# Design review: a nanobody against the ribonuclease P protein component

The nanobody covers two helical stretches and a C-terminal loop of the ribonuclease P protein component from Actinomycetota. This surface mixes small alanines and threonines with charged side chains, mostly glutamates, while the glycine-rich loop exposes its backbone. Structures and outcomes alike are computed predictions, with no affinity measured.

Target sequence: MAGPGEGNPSRPRRKRRRLSRSGEFDKVYREGKSHASRHLVVYSFPRTGDGEEPRLGISVGRKVGGAVDRNRVKRLLREAFWATVGELPTGYDFVIVARPAAGALAAEEGERGIATALAEVLEGAGLAGGAPS

Starting nanobody: EVQLVESGGGLVQPGGSLRLSCVGSGRDFFYYYMGWYRQAPGQEPEFLARISLAGRTNYADSVKGRFTISRDLAKSTVYLQMDYLKPEDTAVYYCNALLRGRGLEAWGQGTQVTVSS

Predicted complex (target, then binder):
Amino acid sequence: MAGPGEGNPSRPRRKRRRLSRSGEFDKVYREGKSHASRHLVVYSFPRTGDGEEPRLGISVGRKVGGAVDRNRVKRLLREAFWATVGELPTGYDFVIVARPAAGALAAEEGERGIATALAEVLEGAGLAGGAPS
Amino acid sequence: EVQLVESGGGLVQPGGSLRLSCVGSGRDFFYYYMGWYRQAPGQEPEFLARISLAGRTNYADSVKGRFTISRDLAKSTVYLQMDYLKPEDTAVYYCNALLRGRGLEAWGQGTQVTVSS
């Protein structure tokens, strides 16, 4: 469990907000944009109210593997998302759904494989990967 | 934090090729956008190429078609393949790592490339 990393305004804030209500997940699924890759699906939804902080939901179904495998995939996705959250638009809710292939990816390539898959789906969705100046 | 070491520079004839390497280290290295810049004496640094973790690349117009950036995540290494080199490519070449969301940037020490007959 990572505590809040208090930084100055020039550094990414360590705010790890999660979508924890089924209604919050449903809204992102129903009203958000989606993009699928081999291992992951990303849903994104711009909030209409205030609040710049991103929120993250992760769904890892039983087809991914047993409980240990599913928890590993979920942990790796959470770590990768928050490591790179500053590259994403503010004011959005995100749901990352692991497809069955993500289990094998995590087993074979670990953190690197999951992080690469997340970057691929986010870039494919147009949410990340813009050229820095 | 992240540390970068370039290699592969040297003297080459016009029309020749070189491949630069940049070995990175650090816990979060593979999350960084990796890039190459160059600087000739008395000039501003010039962006050349950048590659994301997912492999998306961007090139400056001045080198598009002649330079190719790539990365090997397992070896923590980024490459710049430079073909059809010209005297005006003479410069110190720098590897750059950037993680914009956290305000983190690292530079290598540079490697000299000299193109002359």
């Amino acid at each position: 469990m990572a505590g809040p990393g208090e930084g100055n305004p020039s550094r990414p804030r360590r705010k790890r907000r999660r979508l924890s209500r089924s209604g919050e997940f449903d809204k992102v699924y129903r009203e958000g944009k989606s993009h699928a890759s081999r291992h992951l699906v990303v849903y994104s939804f711009p909030r209409t109210g205030d609040g710049e902080e991103p929120r993250l939901g992760i769904s890892v179904g039983r087809k991914v593997g047993g409980a240990v495998d599913r928890n590993r995939v979920k942990r790796l996705l959470r770590e990768a998302f928050w490591a790179t959250v500053g590259e994403l638009p503010t004011g959005y809710d995100f749901v990352i759904v692991a497809r069955p292939a993500a289990g094998a990816l995590a087993a074979e390539e670990g953190e690197r494989g999951i992080a690469t898959a997340l970057a691929e789906v986010l870039e494919g969705a147009g949410l990340a990967g813009g050229a820095p100046s | 934090e992240v540390q970068l070491v370039e290699s592969g520079g040297g003297l080459v004839q016009p029309g020749g090729s070189l491949r630069l390497s940049c070995v990175g280290s650090g816990r979060d290295f593979f999350y960084y956008y990796m890039g190459w810049y160059r600087q000739a004496p008395g000039q501003e640094p010039e962006f050349l190429a950048r590659i994301s973790l997912a492999g998306r690349t961007n090139y400056a117009d001045s080198v598009k078609g002649r330079f190719t950036i790539s990365r090997d995540l397992a070896k923590s290494t980024v490459y710049l393949q430079m073909d059809y080199l010209k005297p005006e490519d003479t410069a110190v070449y720098y590897c750059n790592a950037l993680l914009r969301g956290r305000g983190l940037e690292a530079w290598g020490q540079g490697t000299q490339v000299t193109v002359s007959s």

Numbering is sequential along each chain and follows no antibody scheme. At the start, binder F30 and Y31 in CDR1 rest on the helices, and CDR2 lies near target A119 and E123. Binder Y33 and CDR3 meet target E87 and the loop. Each mutant is compared with the parent, the best design so far.

## 1. R to Y at position 50, S to T at position 52, R to N at position 56

If these CDR2 mutations are applied, binding is predicted to go up. Binder R50 hydrogen-bonds to the backbone of target P132, whereas Y50 bonds to the backbone of target G129, G130 and A131 and rests against A131 and P132. T52 keeps the serine's hydrogen bond to target E123 and adds packing against E123 and G129. N56 also bonds to target E123, which R56 only grazes.

The pose shifts. Binder Y33 gains a hydrogen bond to target E87 and binder R100 gains one to the target G130 backbone, while the binder's R100 and G101 backbones lose their bonds to E87. No single mutation can take the credit, and all three pass into the new parent.

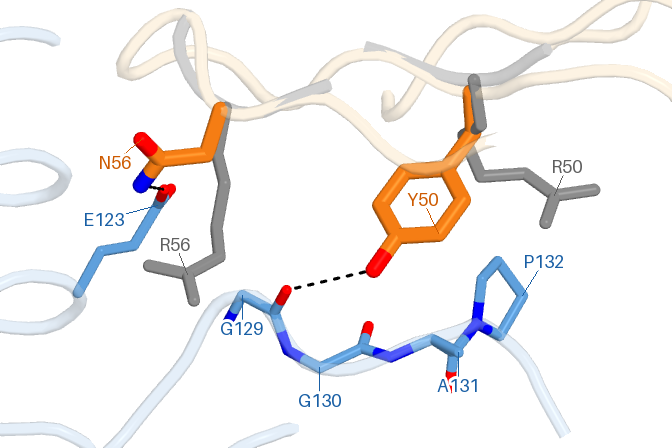
R to Y at position 50 and R to N at position 56, with old side chains gray, new ones orange, and target E123 and G129 through P132 blue. Each close-up shows one of several predicted models, with close polar atoms joined by dashes; the discussion ignores those that don't recur across predictions.

## 2. L to M at position 53

As a result of L to M at position 53, predicted affinity holds. In CDR2, the leucine touches target A119, and the more flexible methionine also reaches target T84 and A115. The wider contact brings no clear benefit, so the parent keeps L53.

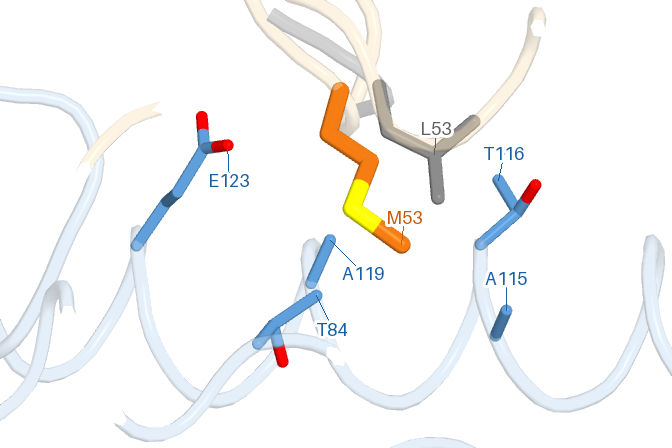
L to M at position 53, beside target T84, A115 and A119.

## 3. Y to N at position 33

For the mutant with Y to N at position 33, the computed strength of binding shrinks. Asparagine still hydrogen-bonds to target E87, but loses the tyrosine's packing against target E87 and G129 and its bond to the G129 backbone. Binder R100 also loses its bond to target G130. The shorter side chain probably cannot span E87 and the loop, and Y33 stays.

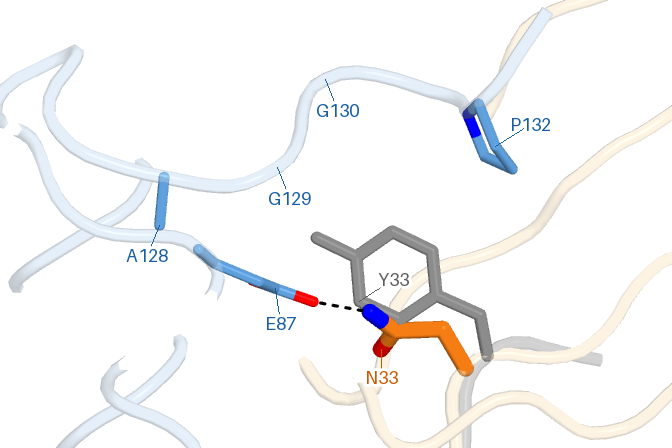
Y to N at position 33, with target E87, G129 and G130.

## 4. Y to S at position 50

For Y to S at position 50, modelled binding to the target is lower. The tyrosine bonds to the target backbone from G129 to A131 and leans on A131 and P132, while serine makes no lasting contact. Both carry a hydroxyl, so the ring's reach and packing seem to matter. Y50 is retained.

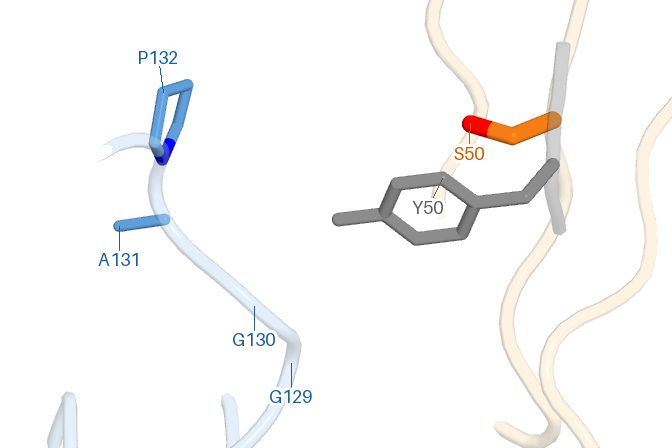
Y to S at position 50, alongside target G129 through P132.

## 5. Y to F at position 31

After Y to F at position 31, the binder is expected to hold the target far more loosely than the parent does. Y31 lies against target A80, A83, T84 and A115 and hydrogen-bonds to target E111. The mutant cannot be placed reliably. Only the hydroxyl is removed, which suggests that its bond helps anchor CDR1. The parent is unchanged.

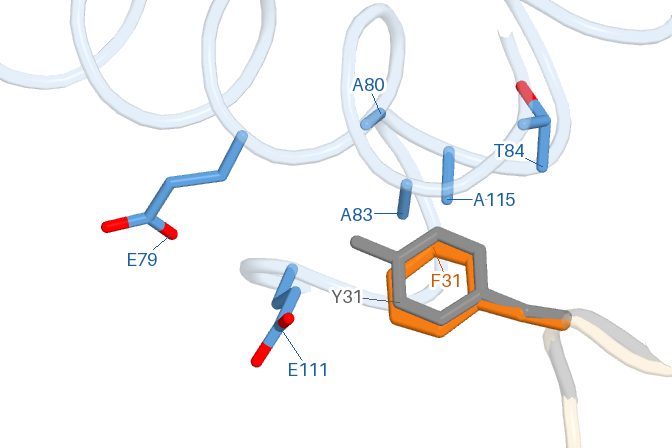
Y to F at position 31, laid onto the parent's pose, with target A80, A83, T84, E111 and A115.

## 6. F to R at position 30

The predicted effect on affinity of F to R at position 30 is strongly detrimental. F30 sits against target E111, R112 and A115, whereas the mutant has no dependable binding mode. Arginine may fail by replacing a nonpolar contact with a positive charge near target R112. It is not carried forward.

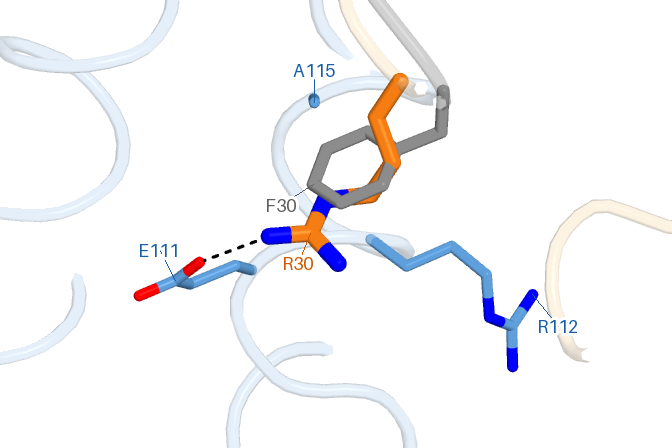
F to R at position 30, near target E111, R112 and A115.

## 7. Y to K at position 31, L to F at position 53, L to K at position 99

If these mutations are applied together, binding is predicted to go down sharply. In the parent, Y31 spans the helices and bonds to target E111, L53 touches target A119, and L99 in CDR3 brushes target A83. The mutant's placement is uncertain. Given mutant 5, losing Y31 could be enough, but the effects cannot be separated. None of the three is kept.

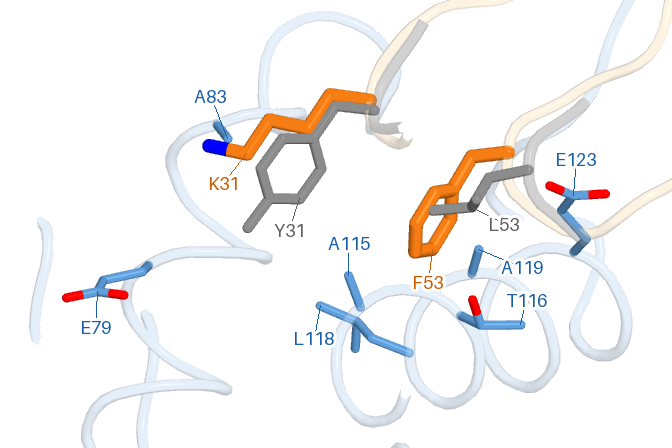
Y to K at position 31 and L to F at position 53, laid onto the parent's pose, with target A83, A115 and A119.

## 8. T to N at position 52

As a result of T to N at position 52, computed affinity decreases greatly. T52 hydrogen-bonds to target E123 and fits against target E123 and G129, while no trustworthy pose emerges with asparagine. An amide can also form hydrogen bonds, so its length or shape is the likely problem. T52 remains.

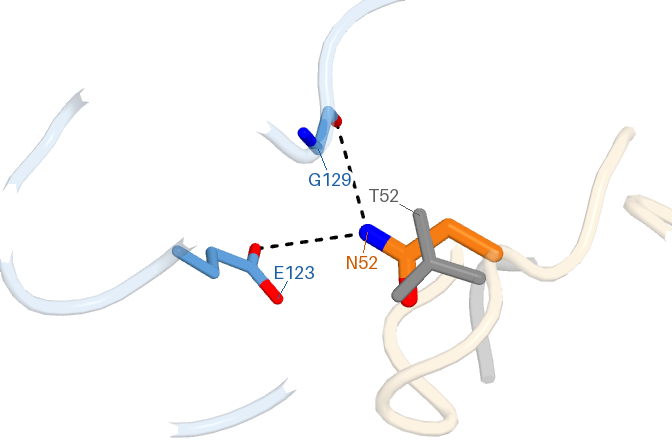
T to N at position 52, with target E123 and G129.

## 9. Y to S at position 31

For the mutant with Y to S at position 31, the predicted strength of binding shrinks markedly. Its pose is unresolved. Serine has a hydroxyl but is probably too short to reach target E111 or cover target A80, A83, T84 and A115 as tyrosine does. Together with mutant 5, this suggests that both ring and hydroxyl are needed. Y31 stays.

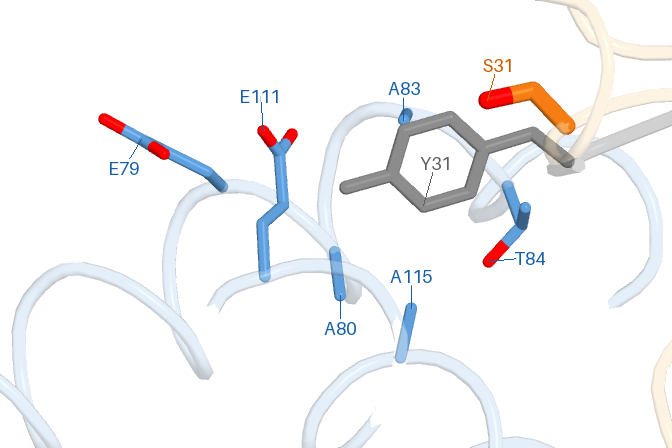
Y to S at position 31, laid onto the parent's pose, among target A80, A83, T84, E111 and A115.

## 10. F to L at position 30

For F to L at position 30, predicted binding to the target is higher. Both side chains lie against target E111, R112 and A115, so the contacts do not explain the gain. The smaller nonpolar group may simply fit the helix better. This mutant becomes the parent.

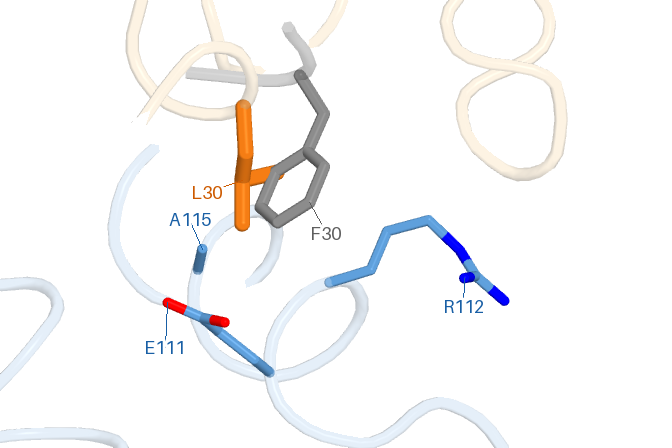
F to L at position 30, beside target E111, R112 and A115.

## 11. L to N at position 30

After L to N at position 30, the binder is expected to hold on much more loosely than the parent does. Asparagine keeps the leucine's contact with target R112 but loses target E111 and A115. Binder D28 comes close to the like-charged target E111, and binder R100 loses its salt bridge to target E87. Asparagine and leucine are similar in shape, which points to polarity as the cause. L30 is retained.

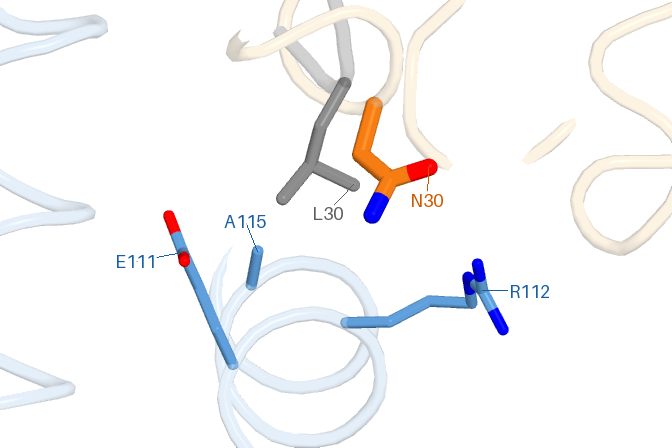
L to N at position 30, with target E111, R112 and A115.

## 12. D to S at position 28, L to V at position 53, R to S at position 100

The modelled effect of these mutations on affinity is severely detrimental. In the parent, D28 in CDR1 has no persistent target contact, and the L53 backbone bonds to target E123. Binder R100 forms a salt bridge with target E87 and bonds to the target G130 backbone. The mutant finds no convincing pose. Losing the arginine is a plausible cause, though no mutant isolates it. The parent stands.

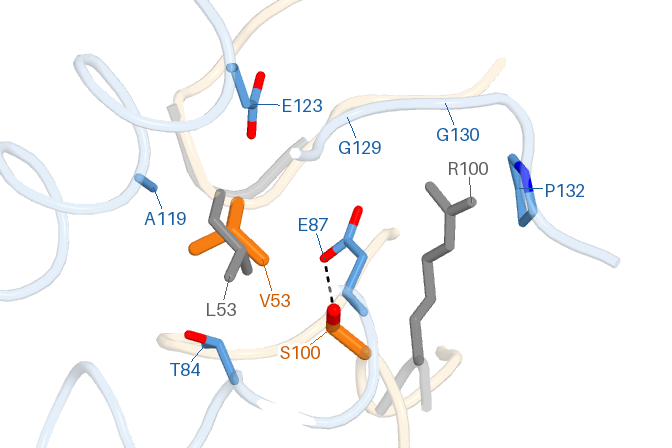
R to S at position 100 and L to V at position 53, with target E87, A119, E123 and G130.

## 13. A to V at position 54

If A to V at position 54 is applied, binding is predicted to go down steeply. In CDR2, A54 nestles against target A119, E120 and E123, and its backbone bonds to E123. The valine mutant cannot be positioned with confidence, perhaps because a branched side chain crowds this close approach. A54 stays.

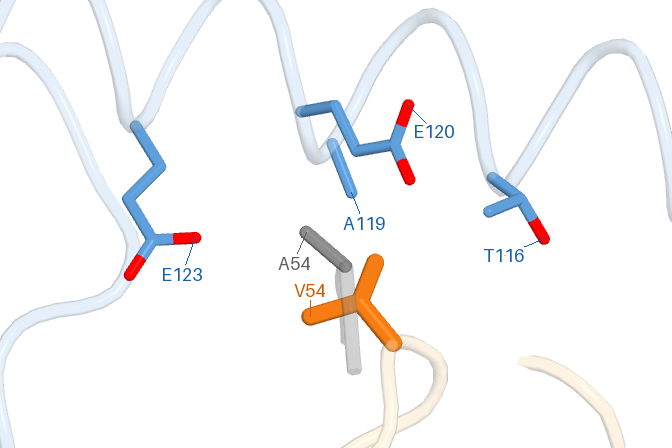
A to V at position 54, near target A119, E120 and E123.

## 14. T to N at position 52, with L30 present

As a result of T to N at position 52 in the current parent, predicted affinity again decreases greatly. Here N52 keeps a hydrogen bond to target E123 but loses the threonine's packing against target E123 and G129. The binder's A54 backbone also loses its bond to E123, and new contact between binder Y33 and target P132 does not compensate. The compact threonine probably lets CDR2 sit closer, and it is kept.

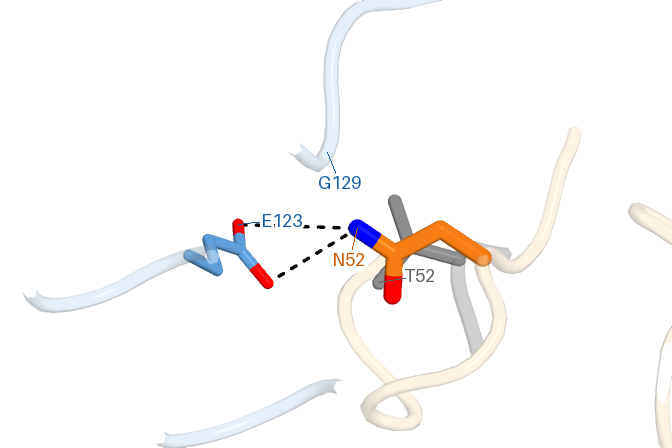
T to N at position 52, beside target E123 and G129.

## 15. A to Y at position 54

For the mutant with A to Y at position 54, the computed strength of binding shrinks drastically. Alanine's close fit against target A119, E120 and E123 gives way to an undetermined pose. As with valine, lack of room is the likely reason, and the parent keeps A54.

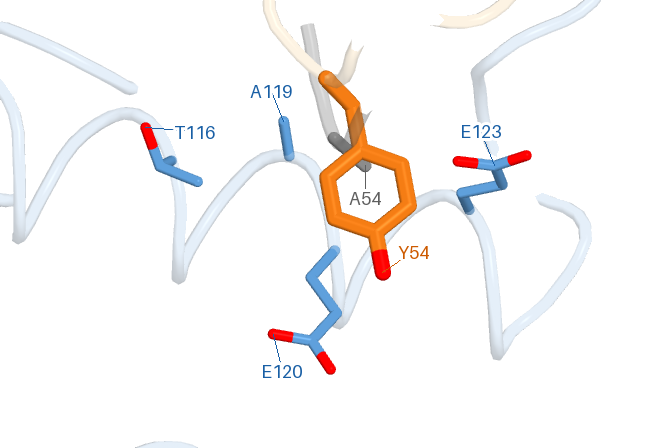
A to Y at position 54, with target T116, A119, E120 and E123.

## 16. L to R at position 99

For L to R at position 99, modelled binding to the target is higher. The leucine only skims target A83, whereas arginine hydrogen-bonds to its backbone. A long hydrogen-bond donor seems to make better use of this CDR3 position. The mutation is carried forward.

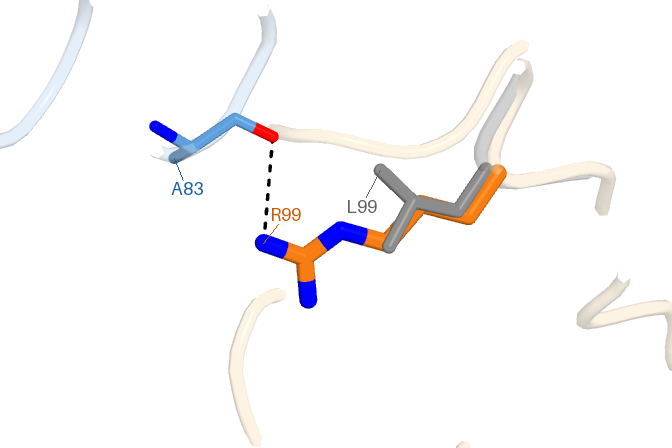
L to R at position 99, next to target A83.

## The resulting design

Mutant 16 is the best design and is predicted to bind far better than the starting nanobody. It carries L30, Y50, T52, N56 and R99.

Final sequence: EVQLVESGGGLVQPGGSLRLSCVGSGRDFLYYYMGWYRQAPGQEPEFLAYITLAGNTNYADSVKGRFTISRDLAKSTVYLQMDYLKPEDTAVYYCNALRRGRGLEAWGQGTQVTVSS

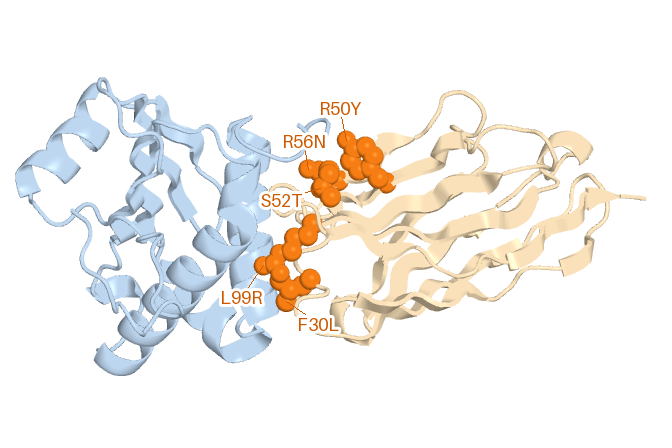
The whole final complex, with the target pale blue, the binder pale orange and side chains that differ from the start as orange spheres.

## What this target wants

On the helices, the predictions favor a nonpolar side chain at binder position 30, with leucine ahead of phenylalanine, and a tyrosine at 31 that covers small residues and bonds to target E111. Around target E123, they favor a compact threonine at binder position 52 and a small alanine at 54. Binder N56 also bonds there but is not tested alone, and position 53 accepts leucine or methionine.

Toward target E87 and the loop, the predictions favor tyrosines at binder positions 33 and 50, although Y50 is not among the final model's contacts. In CDR3, they favor arginine at 99 to reach the target backbone and, less certainly, at 100 to pair with target E87.

The predictions argue against polar or charged residues at binder position 30, losing either ring or hydroxyl at 31, short side chains at 33 or 50, asparagine at 52, and added bulk at 54.